The target was a bacterial valyl-tRNA synthetase, or possibly one domain of it: MDVTPLVPSGAQIIQAYADGTFRISGTVHDGAVIVFPDQTVNWTVSTDMGVDDFAPLLARASELDVVLLGLGAGVANPPFELRRALKDRGLAVDFMDTGAACRTYNVLMAEGRRVAAALLPV

The starting binder was a nanobody: EVQLVESGGGLVQAGGSLRLSCAASGRISSIDVMGWFRQAPGKERTFVARIRWSSGSTYYADSVKGRFTISRDNAKNTVYLQMNSLKPEDTAIYYCAALVVLSPSEFKFYWGQGTQVTVSS

Folding the sequences together gives this model.
């Protein structure tokens, strides 16, 4: 066996990102995505990002210890007020550039932690 | 390709110490993180410790905090695990792992073959 899985069968592992897409567990996804441990969904996110854009994550907040928010190529204007609003609703969010979020998601998944990633494409 | 080679395992009495090493070699653009996992007989592989390569920041499983120390030598692409105050429950195969950056946008976990640590009471 080339790889001993660290995560349950069917777990989502991010493999690459490029040109507005993500490769996740062998599947290419166009545009923004939310990556849960068990599934990846398209993310309909507004340009002026708000709490309502996080509805799929809020619905599963009790299952998650942290959400990684990938803000594209860089973090110029961190959404601190949004993070506070989400925390008040039970969702702990860390923001970073999308590449860092992809790599950190994989690290935390390998550690057995309950993580999801909300990713803007680059 | 990338290869991870562990060393330093063996038999030790409870309360003793061991130091594991893991060297990464091959086509490596950069390392994002290296760490250690272990698998006890009949159990799932579990996390032990990791170190973020660029910053040196560390993270430990609760079961080893205060007893194990992870460190790195960036120049040698090598990670170490100093294991003190060893207990029989630390008996396991210890695996080195690395998240290697293959290109600016592509990355993959690599695993070593494992090294046996046996702690006798």
């Amino acid at each position: 066996m080339d790889v001993t899985p660290l995560v349950p069968s069917g777990a989502q592992i991010i493999q690459a990102y490029a040109d507005g897409t993500f490769r996740i567990s062998g599947t290419v996804h166009d545009g923004a995505v939310i990556v849960f441990p068990d599934q990846t969904v398209n993310w309909t996110v507004s340009t002026d990002m708000g709490v309502d854009d996080f509805a799929p994550l809020l619905a599963r907040a009790s299952e998650l210890d942290v959400v990684l928010l990938g803000l594209g190529a860089g973090v110029a204007n961190p959404p601190f007020e949004l993070r506070r609003a989400l925390k008040d609703r039970g969702l702990a969010v860390d923001f970073m550039d999308t590449g860092a979020a992809c790599r950190t998601y994989n690290v935390l998944m390998a550690e057995g932690r309950r993580v999801a990633a909300a990713l803007l494409p680059v | 390709e990338v290869q991870l080679v562990e060393s330093g395992g063996g038999l030790v009495q409870a309360g003793g110490s061991l130091r594991l090493s893991c060297a990464a070699s091959g086509r490596i653009s950069s390392i994002d993180v290296m760490g250690w996992f272990r698998q006890a007989p009949g159990k799932e592989r579990t996390f032990v410790a990791r170190i973020r390569w660029s910053s040196g920041s560390t993270y430990y499983a609760d079961s080893v905090k205060g007893r194990f120390t992870i460190s790195r030598d960036n120049a040698k692409n090598t990670v170490y695990l100093q294991m003190n105050s060893l207990k029989p429950e630390d008996t396991a195969i210890y695996y080195c792992a690395a998240l290697v950056v293959l290109s600016p946008s592509e990355f993959k976990f690599y695993w070593g073959q494992g090294t046996q640590v046996t702690v006798s009471s």

The site comprised a helical surface (target C102, R103, N106, V107, A110 and E111), a neighbouring strand (Q15 to Y17) and loop residues including L6 and I14. The nanobody's CDR3 loop spanned strand and helix, with further contacts from CDR1, CDR2 and the framework. Residues are numbered sequentially along each chain, not by an antibody scheme.

All structures and binding effects described here were computed rather than measured. Each mutant was compared with its parent sequence, the best design up to that point.

## Mutant 1: Y59R

Y59R replaced a CDR2 tyrosine that rested against target E111. The mutation was predicted to be harmful. The arginine formed a salt bridge with E111 but lay near target R113, so repulsion between like charges may have outweighed the gain.

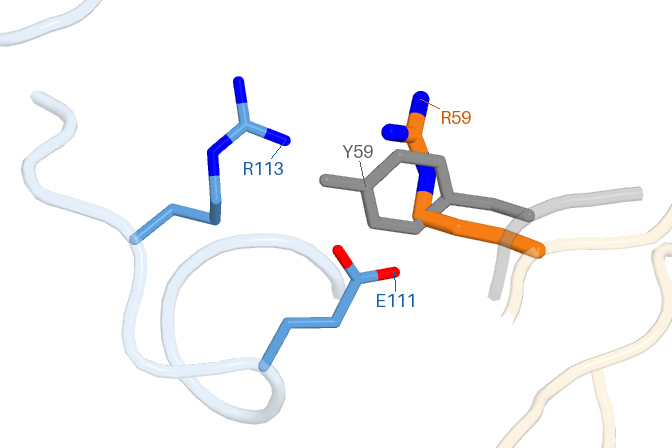
Y59R beside target E111 and R113, with the old side chain gray, the new one orange and target residues blue. Dashes in these pictures mark polar contacts in a single prediction; the text counts only contacts that most of the models share.

## Mutant 2: D32S and E106D

D32S removed a CDR1 carboxylate paired with target R103, and E106D shortened a CDR3 side chain lying against target A16. By the model, this mutant was far less likely to bind. It could not be placed reliably; loss of the salt bridge was a plausible cause, although neither mutation was tested alone.

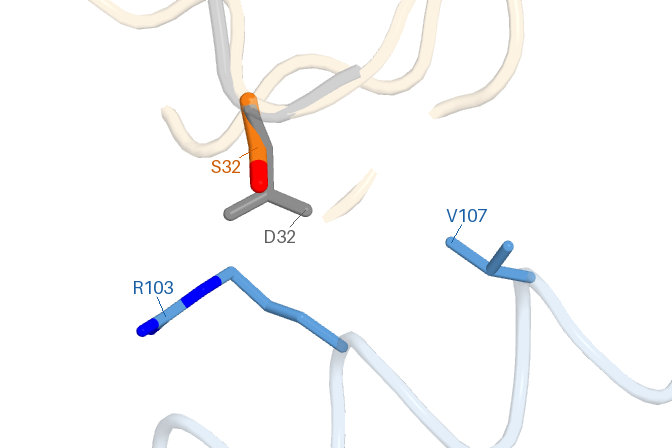
D32S laid onto the parent's pose, near target R103 and V107.

## Mutant 3: R52L and F107S

R52L changed a CDR2 residue that grazed target T104 and V107, while F107S removed a CDR3 ring nestled among target I14, Q15, Y17, C102 and R103. Predicted binding was much weaker. No dependable complex emerged, perhaps because a small, polar serine could not fill the space between strand and helix.

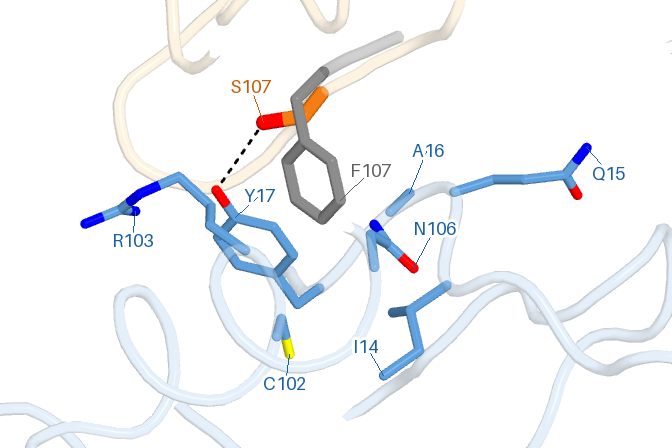
F107S among target I14 to Y17, C102, R103 and N106.

## Mutant 4: Y59N and F109G

Y59N replaced the tyrosine next to target E111, and F109G removed a CDR3 ring covering target N106, V107 and A110. The modelled interface deteriorated. The asparagine only brushed target E111 and R113, the glycine made no lasting contact, and binder R50 lost its packing. Reduced coverage of the helix or a more flexible loop may have contributed.

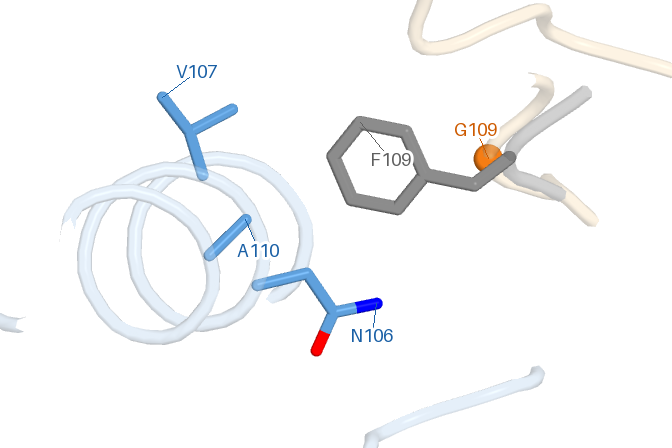
F109G opposite target N106, V107 and A110.

## Mutant 5: F107R and F109N

F107R and F109N put polar side chains in place of the rings that met target Y17 and V107, respectively. The pair was expected to reduce affinity sharply. The model found no convincing arrangement, possibly reflecting the cost of burying charged and polar groups where hydrophobic ones had been.

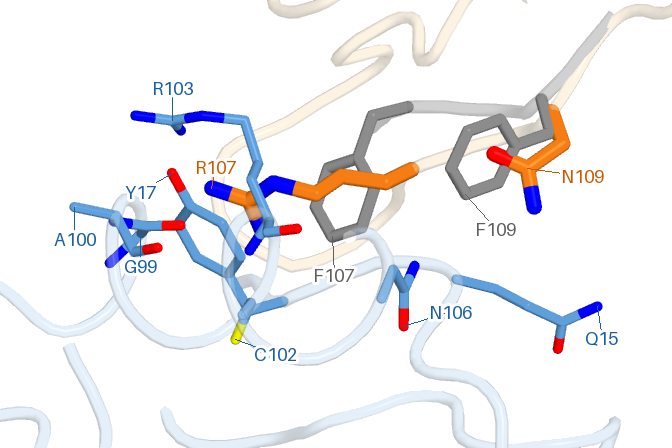
F107R and F109N laid onto the parent's pose, near target Q15, Y17, C102, R103 and N106.

## Mutant 6: L99F and F109K

L99F enlarged a CDR3 residue lying on target R103, and F109K introduced a charge facing target N106, V107 and A110. Together they were predicted to be very harmful. The binder's position became uncertain; crowding at 99 or a lysine against nonpolar surface could each have been responsible.

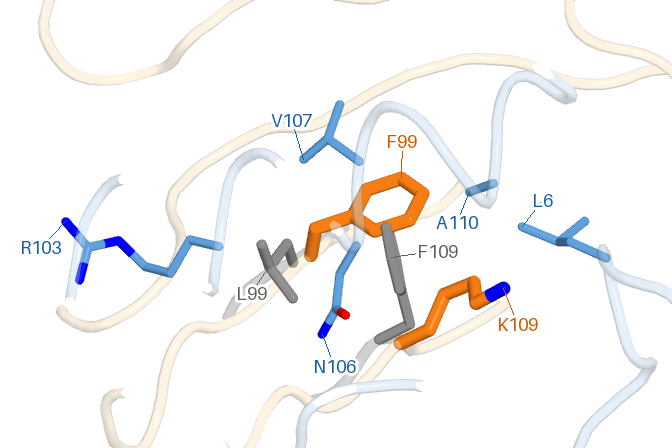
L99F and F109K laid onto the parent's pose, near target L6, R103, N106, V107 and A110.

## Mutant 7: Y59Q

Y59Q exchanged the ring against target E111 for a neutral amide. It was predicted to be harmless, but offered no advantage and was not kept. Glutamine scarcely reached E111, and binder R50 lost its packing on target V107 and E111. Mutants 1 and 4 had shared that loss, so their penalties probably arose elsewhere.

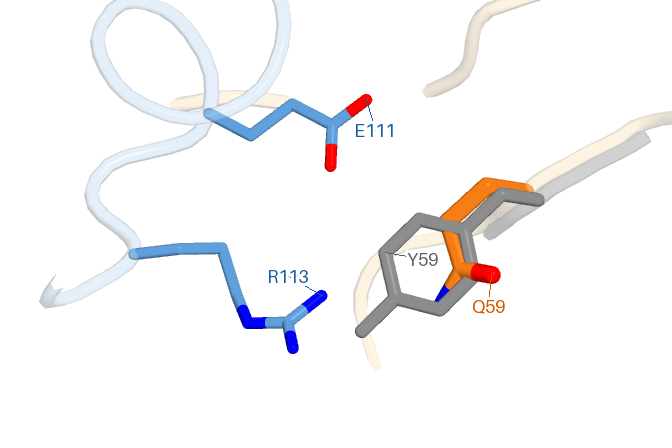
Y59Q beside target E111 and R113.

## Mutant 8: Y59E and F109K

Y59E placed an acid at the position touching target E111, while F109K again replaced the ring over target V107 and A110. The mutant was predicted to bind far more weakly. Its contacts could not be assigned with confidence. Repulsion from E111 was possible, though the resemblance to mutant 6 also cast suspicion on the lysine.

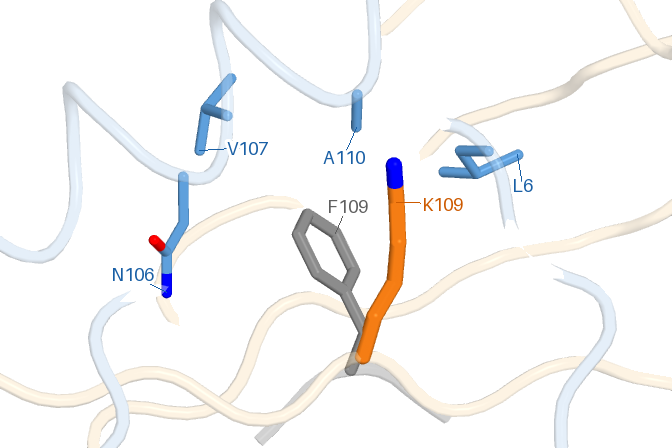
F109K laid onto the parent's pose, near target L6, N106, V107 and A110.

## Mutant 9: V101L

V101L lengthened a CDR3 side chain that only just reached target R103. The modelled interface improved, and this mutant became the parent sequence. Leucine settled against R103, although binder Y59 no longer packed against target E111. The extra carbon probably helped cover the arginine's stem, which is nonpolar despite its charged tip.

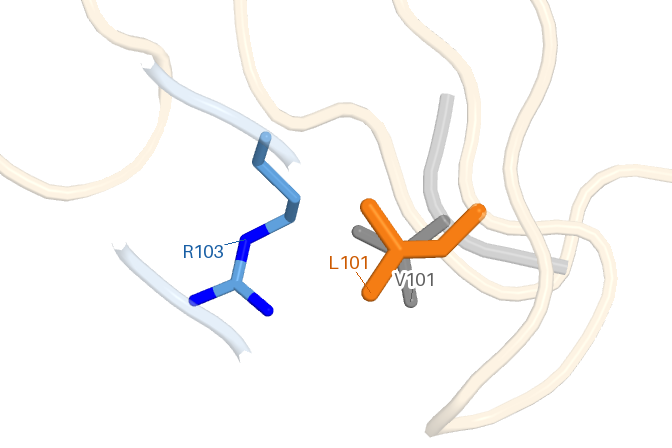
V101L beside target R103.

## Mutant 10: R52Y and S105T

R52Y replaced an arginine in faint contact with target T104, and S105T added a methyl group to a CDR3 serine hydrogen-bonded to the backbone of target Y17. The pair was expected to enhance affinity, and both were carried forward. Tyrosine skimmed target V107, while threonine kept the serine's interactions. These contacts did not explain the gain.

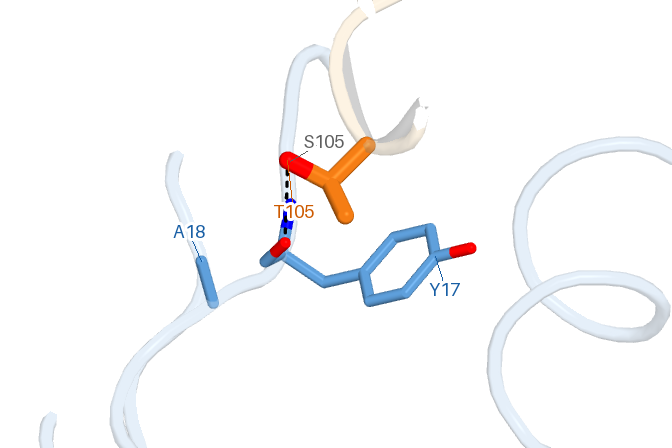
S105T beside target Y17 and A18.

## Mutant 11: R50Y

R50Y replaced the CDR2 arginine that lay across target V107 and formed a salt bridge with target E111. By the model, binding became less likely. Tyrosine touched both residues and hydrogen-bonded to E111, while binder F37 lost its packing there. A neutral hydroxyl was apparently an incomplete substitute for the positive charge.

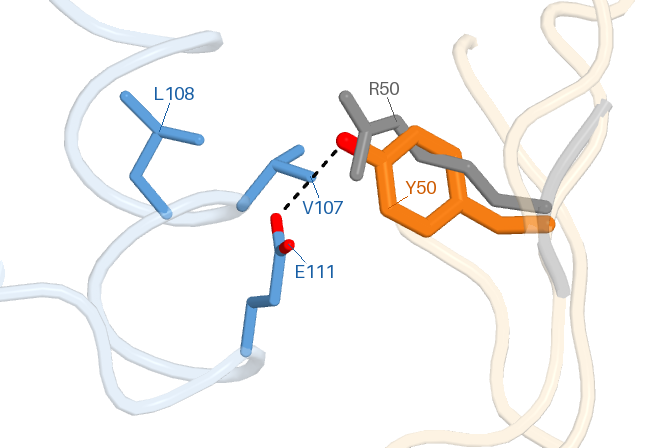
R50Y opposite target V107, L108 and E111.

## Mutant 12: Y52I and F107L

Y52I changed the residue skimming target V107, and F107L replaced the ring between strand and helix, at a position now also sharing a backbone hydrogen bond with target Q15. Predicted affinity fell steeply. No reliable binding mode remained. Branched leucine may have fitted the pocket poorly, but its effect could not be separated from that of Y52I.

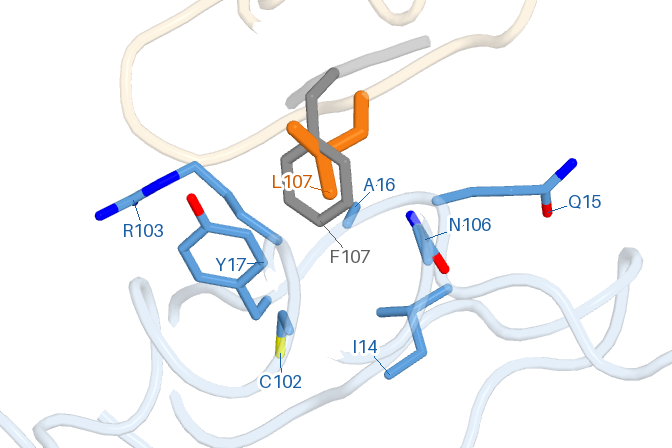
F107L among target I14 to Y17, C102, R103 and N106.

## Mutant 13: R50L

R50L put a purely nonpolar residue in place of the arginine contacting target V107 and E111. The modelled interface deteriorated greatly. Leucine lay against E111 with neither a charge nor a hydrogen-bond donor to offer. The order of arginine, then tyrosine, then leucine suggested that this carboxylate needed a polar partner, ideally a positive one.

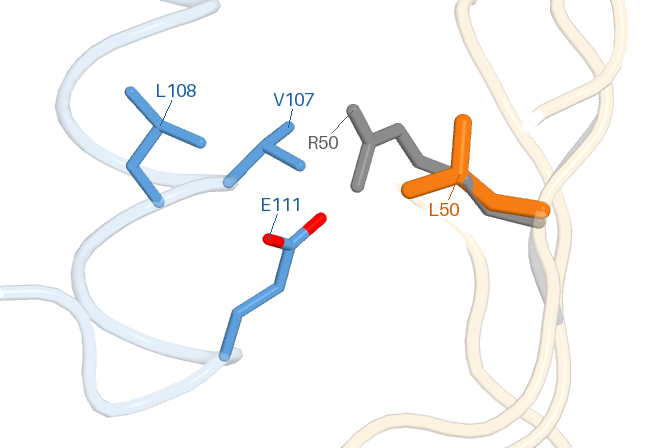
R50L opposite target V107, L108 and E111.

## Mutant 14: L101F and T105L

L101F enlarged a residue that touched target R103 only lightly in this parent sequence, and T105L removed the hydroxyl bonded to the backbone of target Y17. The combination was predicted to be strongly harmful. Phenylalanine met R103, and leucine met target Y17 and A18 while keeping the main-chain hydrogen bond. The missing hydroxyl bond or excess bulk may have outweighed this packing.

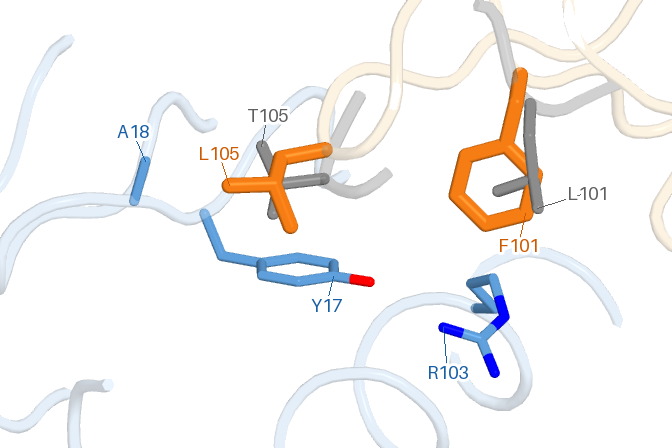
L101F and T105L with target Y17, A18 and R103.

## Mutant 15: L99Y

L99Y substituted a larger, aromatic residue for the leucine on target R103. A large reduction in affinity was expected. Tyrosine reached target R103, N106 and V107 and hydrogen-bonded to N106, but binder D32 lost its packing and salt bridge with R103. Disrupting that charge pair probably cost more than the new contacts supplied.

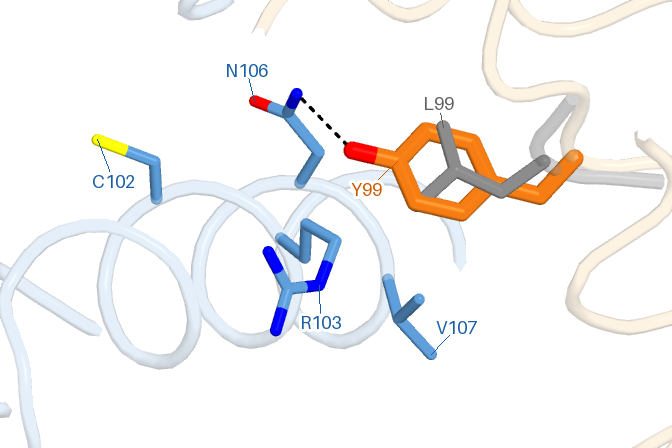
L99Y against target C102, R103, N106 and V107.

## Mutant 16: F107M and F109L

F107M replaced the ring between the target's strand and helix, and F109L the ring over target N106, V107 and A110. The mutant was predicted to bind more tightly, and both mutations were retained. Methionine kept the backbone bond to target Q15 and fitted against Y17, C102 and R103, whereas leucine merely brushed A110. Binder L101 regained its packing on R103, and binder P104 its backbone hydrogen bond to Y17. Flexible methionine may have let the loop settle better, but neither mutation could be credited separately.

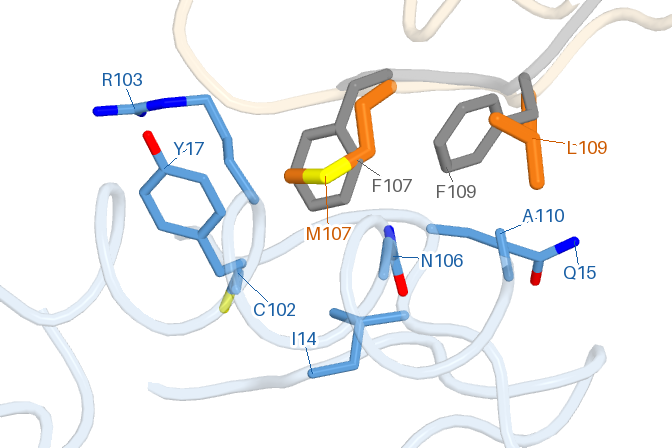
F107M and F109L with target I14, Q15, Y17, C102, R103, N106 and A110.

## The resulting design and the target's preferences

The best design carried R52Y, V101L, S105T, F107M and F109L: EVQLVESGGGLVQAGGSLRLSCAASGRISSIDVMGWFRQAPGKERTFVARIYWSSGSTYYADSVKGRFTISRDNAKNTVYLQMNSLKPEDTAIYYCAALVLLSPTEMKLYWGQGTQVTVSS

Its interface was modelled with confidence, and it was predicted to be far more likely to bind than the starting nanobody.

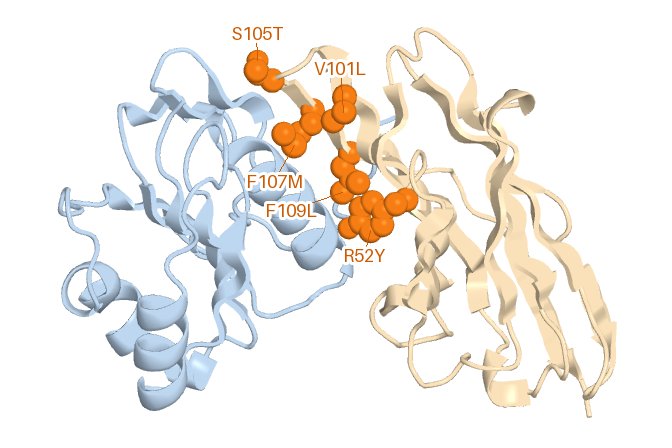
The whole final complex, with the target pale blue, the binder pale orange and side chains differing from the start as orange spheres.

The predictions favored complementary charges on the target helix, with binder D32 facing R103 and binder R50 facing E111, supported by leucines at binder 99 and 101 against R103 and by framework F37 and F47 near E111. Along the target strand, they favored backbone hydrogen bonds to Q15 and Y17 and a small hydroxyl-bearing residue at binder 105; in the final model, binder E106 also paired with target R23. Binder 107 suited phenylalanine or methionine, and 109 a hydrophobic residue, with M107 and L109 tested only as a pair.

The clearest changes to avoid, by the model, were removing the charge at binder 50, tyrosine at 99 and arginine at 59, where glutamine was tolerated. Serine, arginine or leucine at 107, and glycine or polar residues at 109, also appeared unfavorable, although that evidence came entirely from double mutants.